# Reviewing a nanobody against a putative protease/amidase

This site mixes nonpolar side chains with acids, amides and hydroxyls, spread over helices and loops. A binder has to cover the greasy parts without stripping water from polar groups it cannot pair with. The target is a putative intracellular protease/amidase from Paenibacillus, possibly one domain of it, and the binder is a nanobody.

Target sequence: MKTYILLFEGYVSFEIMLASYFMKTQGDIITVALEKGPLQSYEGFSVNPSALLNEINPSEVDLFIIPGGDITAMLQRPDLMYFIKELHERKTPIAAICAGTLLFGQAQILDSRSFTTNAESEMRAVTAQGKYVNEGVVVDGHIITAKASAYVDFGIEIGKVMNIYSGPEDLEETIQVFKYFNAKS

Starting nanobody: QVQLQESGGGLVQPGGSLRLSCTASESILSLFLMGWYRQISGKERELVARIVISSGSTDYSDSVKGRFTITRDNTKNTVYLQMNSLKRGDTAVYYCNAVKIEHPGSRNIWGQGTQVTVSS

Every structure and outcome here is a computed prediction, not a laboratory measurement. Numbering is sequential along each chain, not an antibody scheme. All changes are in the binder, and each mutant is compared with the reference, the best design so far.

## S106→T

S106→T is predicted to outperform the starting design. In CDR3, threonine keeps serine's hydrogen bond to target E122 and also packs against that residue, plausibly through its extra methyl. Binder L33 now touches E122 too, and binder R50 gains hydrogen bonds to target S121. This mutant becomes the reference.

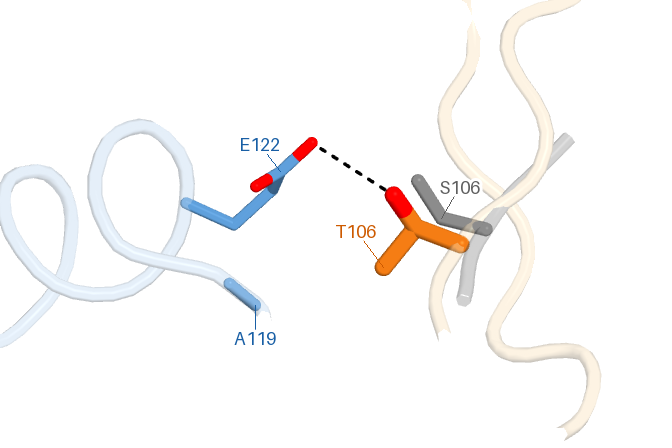
S106→T beside target A119 and E122, with the old side chain gray, the new one orange and target residues blue. The close-ups each come from a single predicted structure, whose polar contacts are dashed; only those that persist from model to model count as bonds in the text.

## S55→R

The S55→R variant is expected to bind about as well as the reference. This CDR2 serine only grazes target Q106, whereas arginine hydrogen-bonds to the backbone of target Q106 and V126 and rests against V126. Binder R50 loses a bond to target S121, perhaps offsetting the gain. S55 stays.

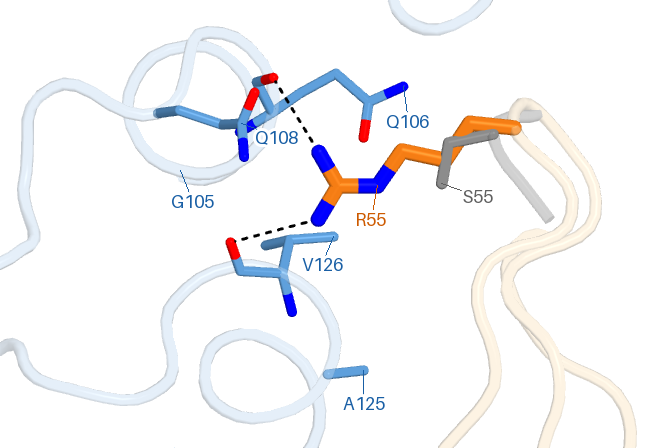
S55→R with target Q106, A125 and V126.

## F32→A

Variant F32→A behaves in the model as a severely compromised binder. The CDR1 phenylalanine lies against target L75, L102, E122 and V126, and with alanine no reliable bound arrangement emerges. A methyl is probably too small to cover this largely nonpolar patch.

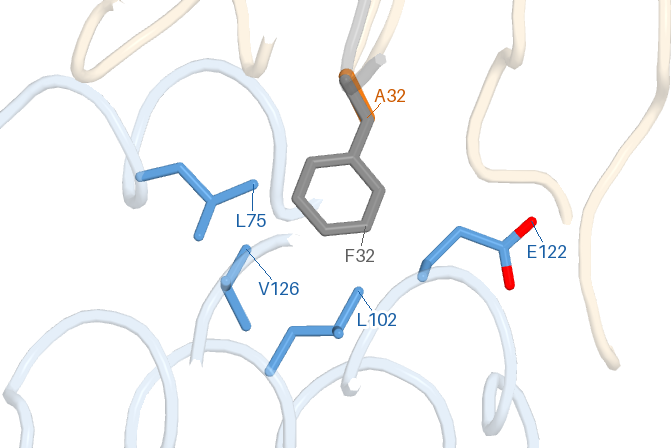
F32→A with target L75, L102, E122 and V126.

## S55→Y

S55→Y underperforms the reference in the prediction. Tyrosine turns a glancing contact with target Q106 into real packing but makes none of arginine's hydrogen bonds. The contacts do not explain the decline.

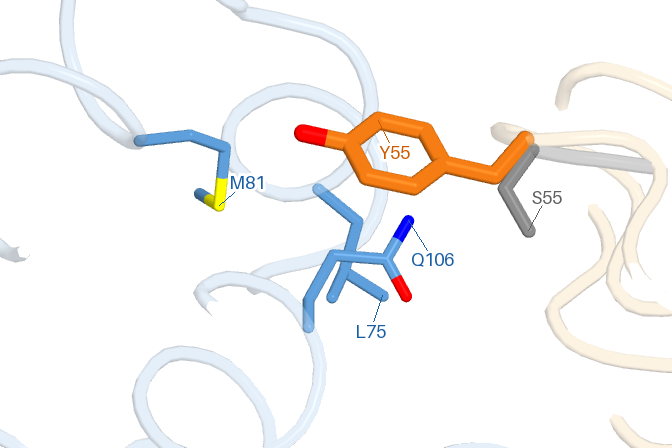
S55→Y with target L75, M81 and Q106.

## L29→N

The L29→N variant has about the same predicted binding as the reference. This CDR1 residue hydrogen-bonds to target Q76 through its backbone, which asparagine does equally, so the side chain seems to matter little. L29 stays.

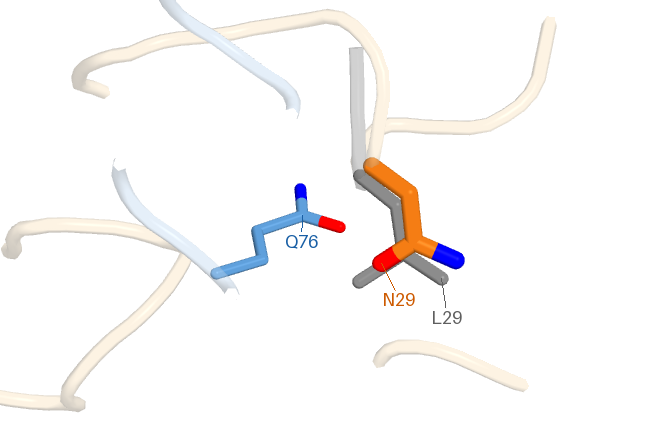
L29→N beside target Q76.

## V52→I

Variant V52→I is modelled as a weaker binder. Isoleucine keeps this CDR2 position against target A125 and V126, but binder L33 loses its hold on target E122 and A125. The added carbon may crowd a snug junction.

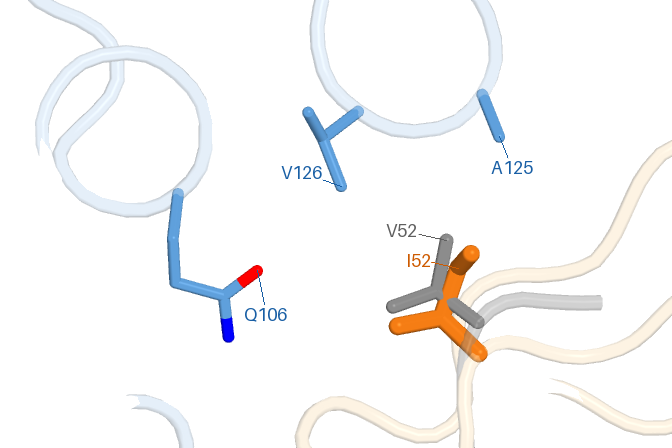
V52→I with target Q106, A125 and V126.

## V52→P

V52→P falls below the reference in the prediction. Proline still meets target A125 but loses V126. Its ring constrains the backbone and apparently cannot reproduce valine's branched shape.

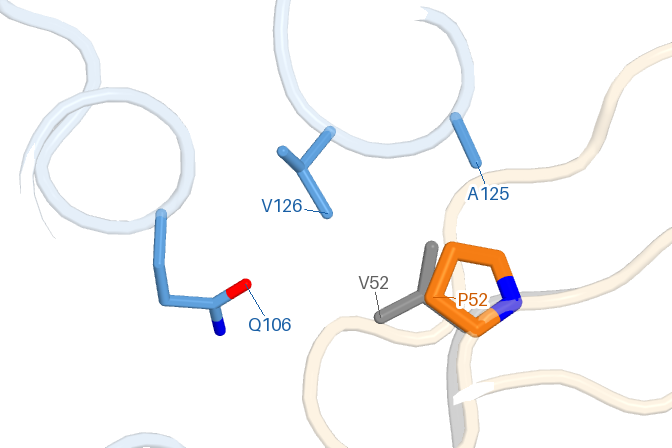
V52→P with target Q106, A125 and V126.

## V99→T

The V99→T variant is predicted to bind about equally. Both residues pack from CDR3 against target E122, and the new hydroxyl adds no hydrogen bond to it. Their similar shapes may be what counts, and V99 stays.

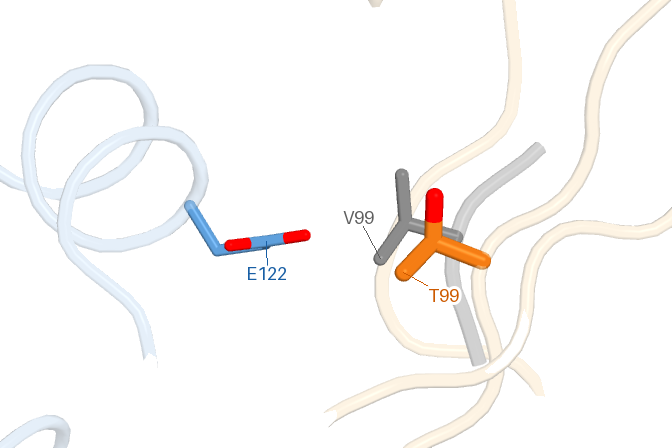
V99→T beside target E122.

## S54→V

Variant S54→V comes out as an equivalent binder in the model. Valine preserves this CDR2 residue's packing on target L75 and Q76 but gives up the hydrogen bond to target Q106. That bond is either dispensable or balanced by the added nonpolar surface. S54 stays.

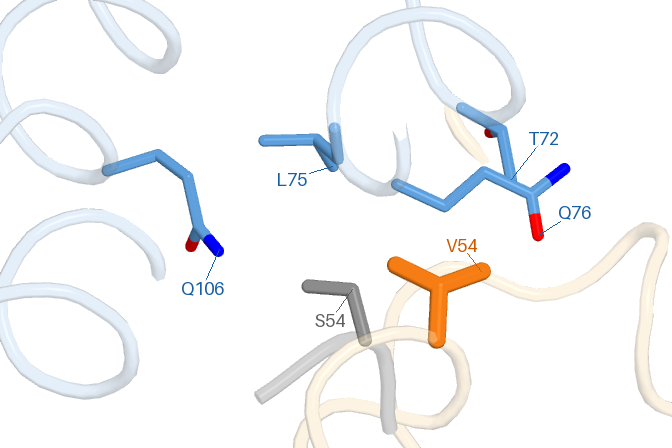
S54→V with target L75, Q76 and Q106.

## R50→N

R50→N is predicted to underperform the reference. The CDR2 arginine hydrogen-bonds to both the side chain and backbone of target S121 and lies against A125. Asparagine, probably too short, keeps no stable contact. Binder F32 also loses target L102, and binder L33 loses target E122 and A125.

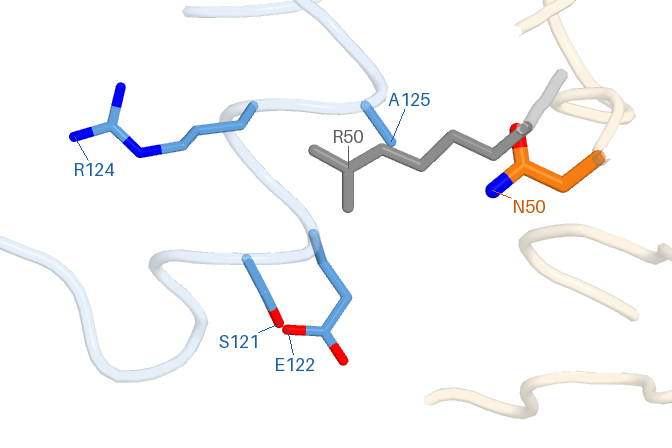
R50→N with target S121, E122, R124 and A125.

## I101→F

The I101→F variant is expected to bind better. Isoleucine in CDR3 reaches target I71 and L102, while phenylalanine keeps both and extends to D70, T72, L75 and A99. The broad ring seems to fill this mostly nonpolar region more completely.

The gain comes despite losses elsewhere: binder L29 no longer bonds to target Q76, binder V52 leaves target V126, and binder S54 leaves target L75. This mutant becomes the reference, carrying T106 and F101.

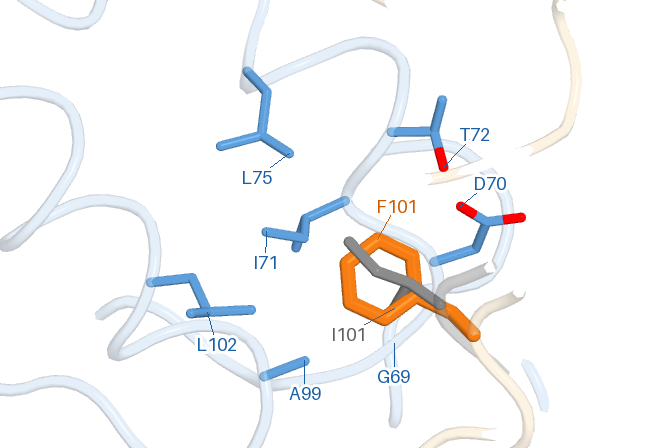
I101→F with target D70, I71, T72, L75, A99 and L102.

## V52→F

Variant V52→F is a much poorer binder in the model. Valine rests on target A125 in this reference, but phenylalanine yields no dependable pose. Together with isoleucine and proline, it suggests a space closely fitted to valine.

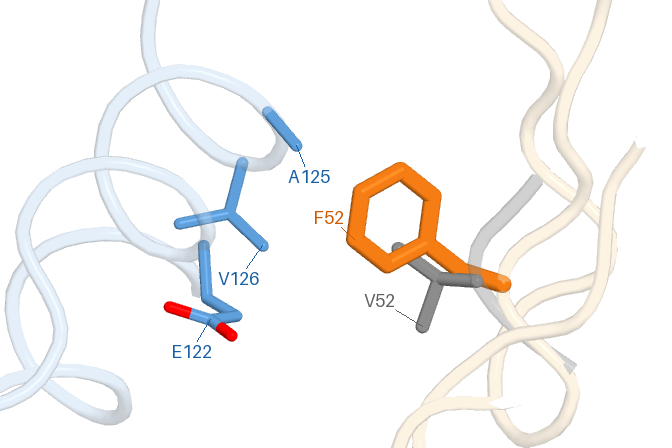
V52→F with target E122, A125 and V126.

## F32→L

F32→L matches the reference in the prediction. Leucine trades the ring's contacts with target L75, L102, E122 and V126 for one with T72, and binder F101 loses target I71, T72 and L75. In return, the binder L29, V52 and S54 contacts that disappeared with I101→F come back.

Leucine may supply enough bulk for an alternative fit where alanine does not, though alanine was tried before F101 was present. F32 stays.

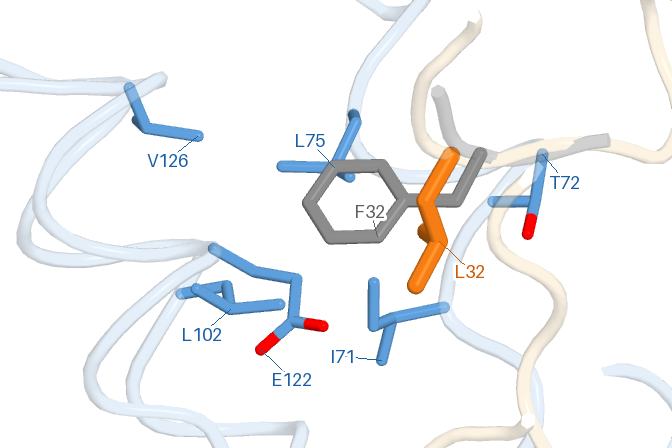
F32→L with target T72, L75, L102, E122 and V126.

## S57→I

The S57→I variant is predicted to bind worse. This CDR2 serine only brushes target A125, and isoleucine merely brushes A125 and V126, while binder S54 regains target L75. The contacts give no clear cause, although a mostly exposed hydrophobic group could be a liability.

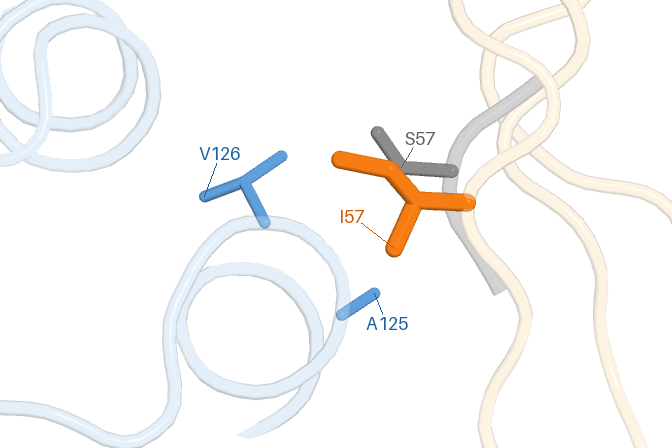
S57→I with target A125 and V126.

## L31→S

Variant L31→S behaves as an improved binder in the model. Neither side chain does more than skim target T72, so the effect looks indirect, perhaps through the shape of CDR1. Binder L29 recovers its backbone bond to target Q76, and binder V52 and S54 return to target V126 and L75, this time with F101's contacts intact. S31 joins T106 and F101 in the new reference.

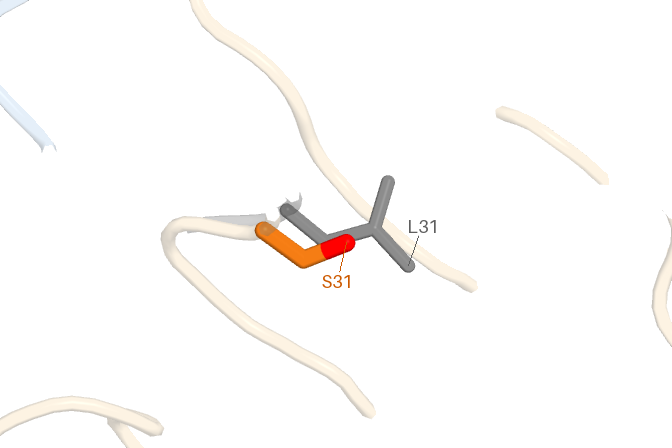
L31→S, with no target residue close enough to be drawn.

## F101→I

F101→I is predicted to underperform the reference. The reversion shrinks this residue's footprint to target I71 and L102, and a regained contact between binder V99 and target E122 does not compensate. The ring's advantage therefore holds with either leucine or serine at binder position 31.

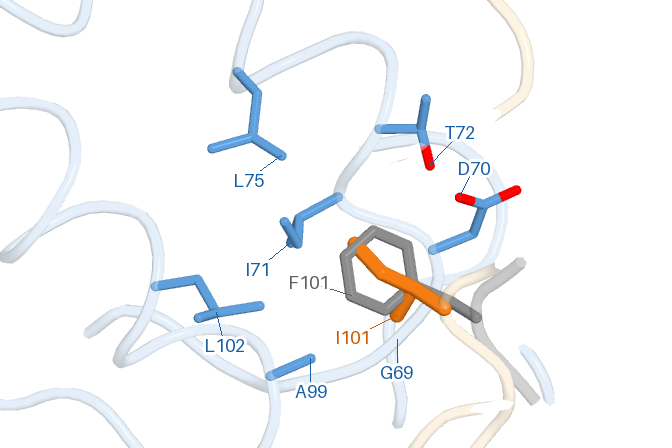
F101→I with target D70, I71, T72, L75, A99 and L102.

## S31→A

The S31→A variant is expected to bind worse. Alanine skims target T72 just as serine does, so the contacts leave the difference unexplained. Since serine beats both leucine and alanine, its hydroxyl may matter more than its small size, possibly by suiting a solvent-exposed spot.

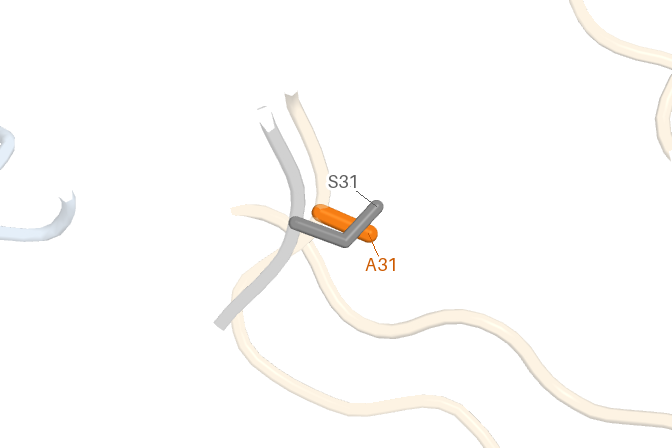
S31→A, with no target residue near enough to be shown.

## R50→L

Variant R50→L is modelled as a compromised binder. Leucine cannot make arginine's hydrogen bonds to target S121 and has no lasting target contact. Binder F32 picks up target A125 but loses L102, while binder L33 and V52 lose target E122 and V126, respectively. As with asparagine, removing the long hydrogen-bond donor appears to loosen the surrounding packing.

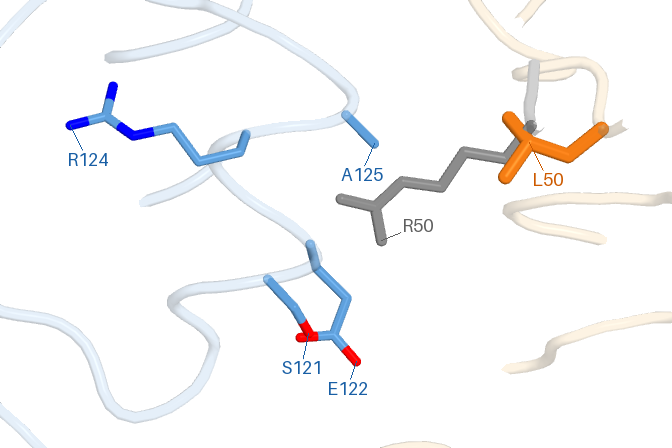
R50→L with target S121, E122, R124 and A125.

## What the target asks of a binder

The best design carries L31→S/I101→F/S106→T. Its predicted binding is far better than the start's, with moderate confidence in the modelled interface.

Final nanobody: QVQLQESGGGLVQPGGSLRLSCTASESILSSFLMGWYRQISGKERELVARIVISSGSTDYSDSVKGRFTITRDNTKNTVYLQMNSLKRGDTAVYYCNAVKFEHPGTRNIWGQGTQVTVSS

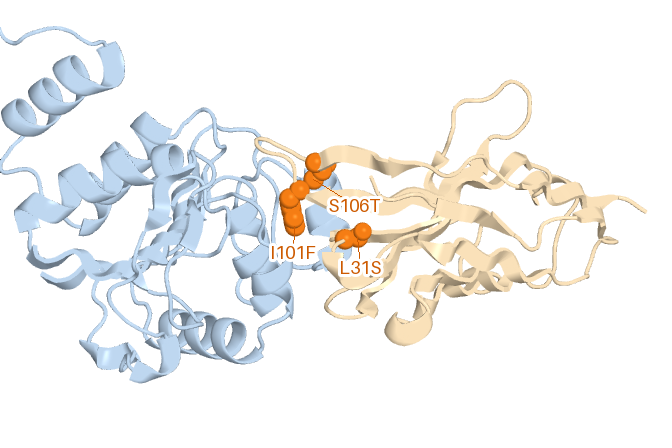
The final complex, with the target pale blue, the binder pale orange and side chains that differ from the start as orange spheres.

The predictions favor substantial hydrophobic cover over target I71, L75, A99, L102 and V126. Phenylalanine suits binder position 101, and position 32 needs bulk, from phenylalanine or, in the one background tried, leucine. Binder position 52 prefers valine against target A125 and V126.

Around that packing, they favor arginine at binder position 50 to reach target S121, threonine at 106 to bond with and pack on target E122, and serine at 31. Binder H103 also lies against target V12, F14 and Y42 and bonds to E15, and the backbone of binder P104 bonds to target N118, but neither position was varied.

Binder positions 29, 54 and 99 tolerate the changes tried, and 55 accepts arginine without benefit. The predictions argue against alanine at 32, shorter replacements for R50, larger residues or proline at 52, and tyrosine at 55 or isoleucine at 57, where extra bulk at the rim does not pay.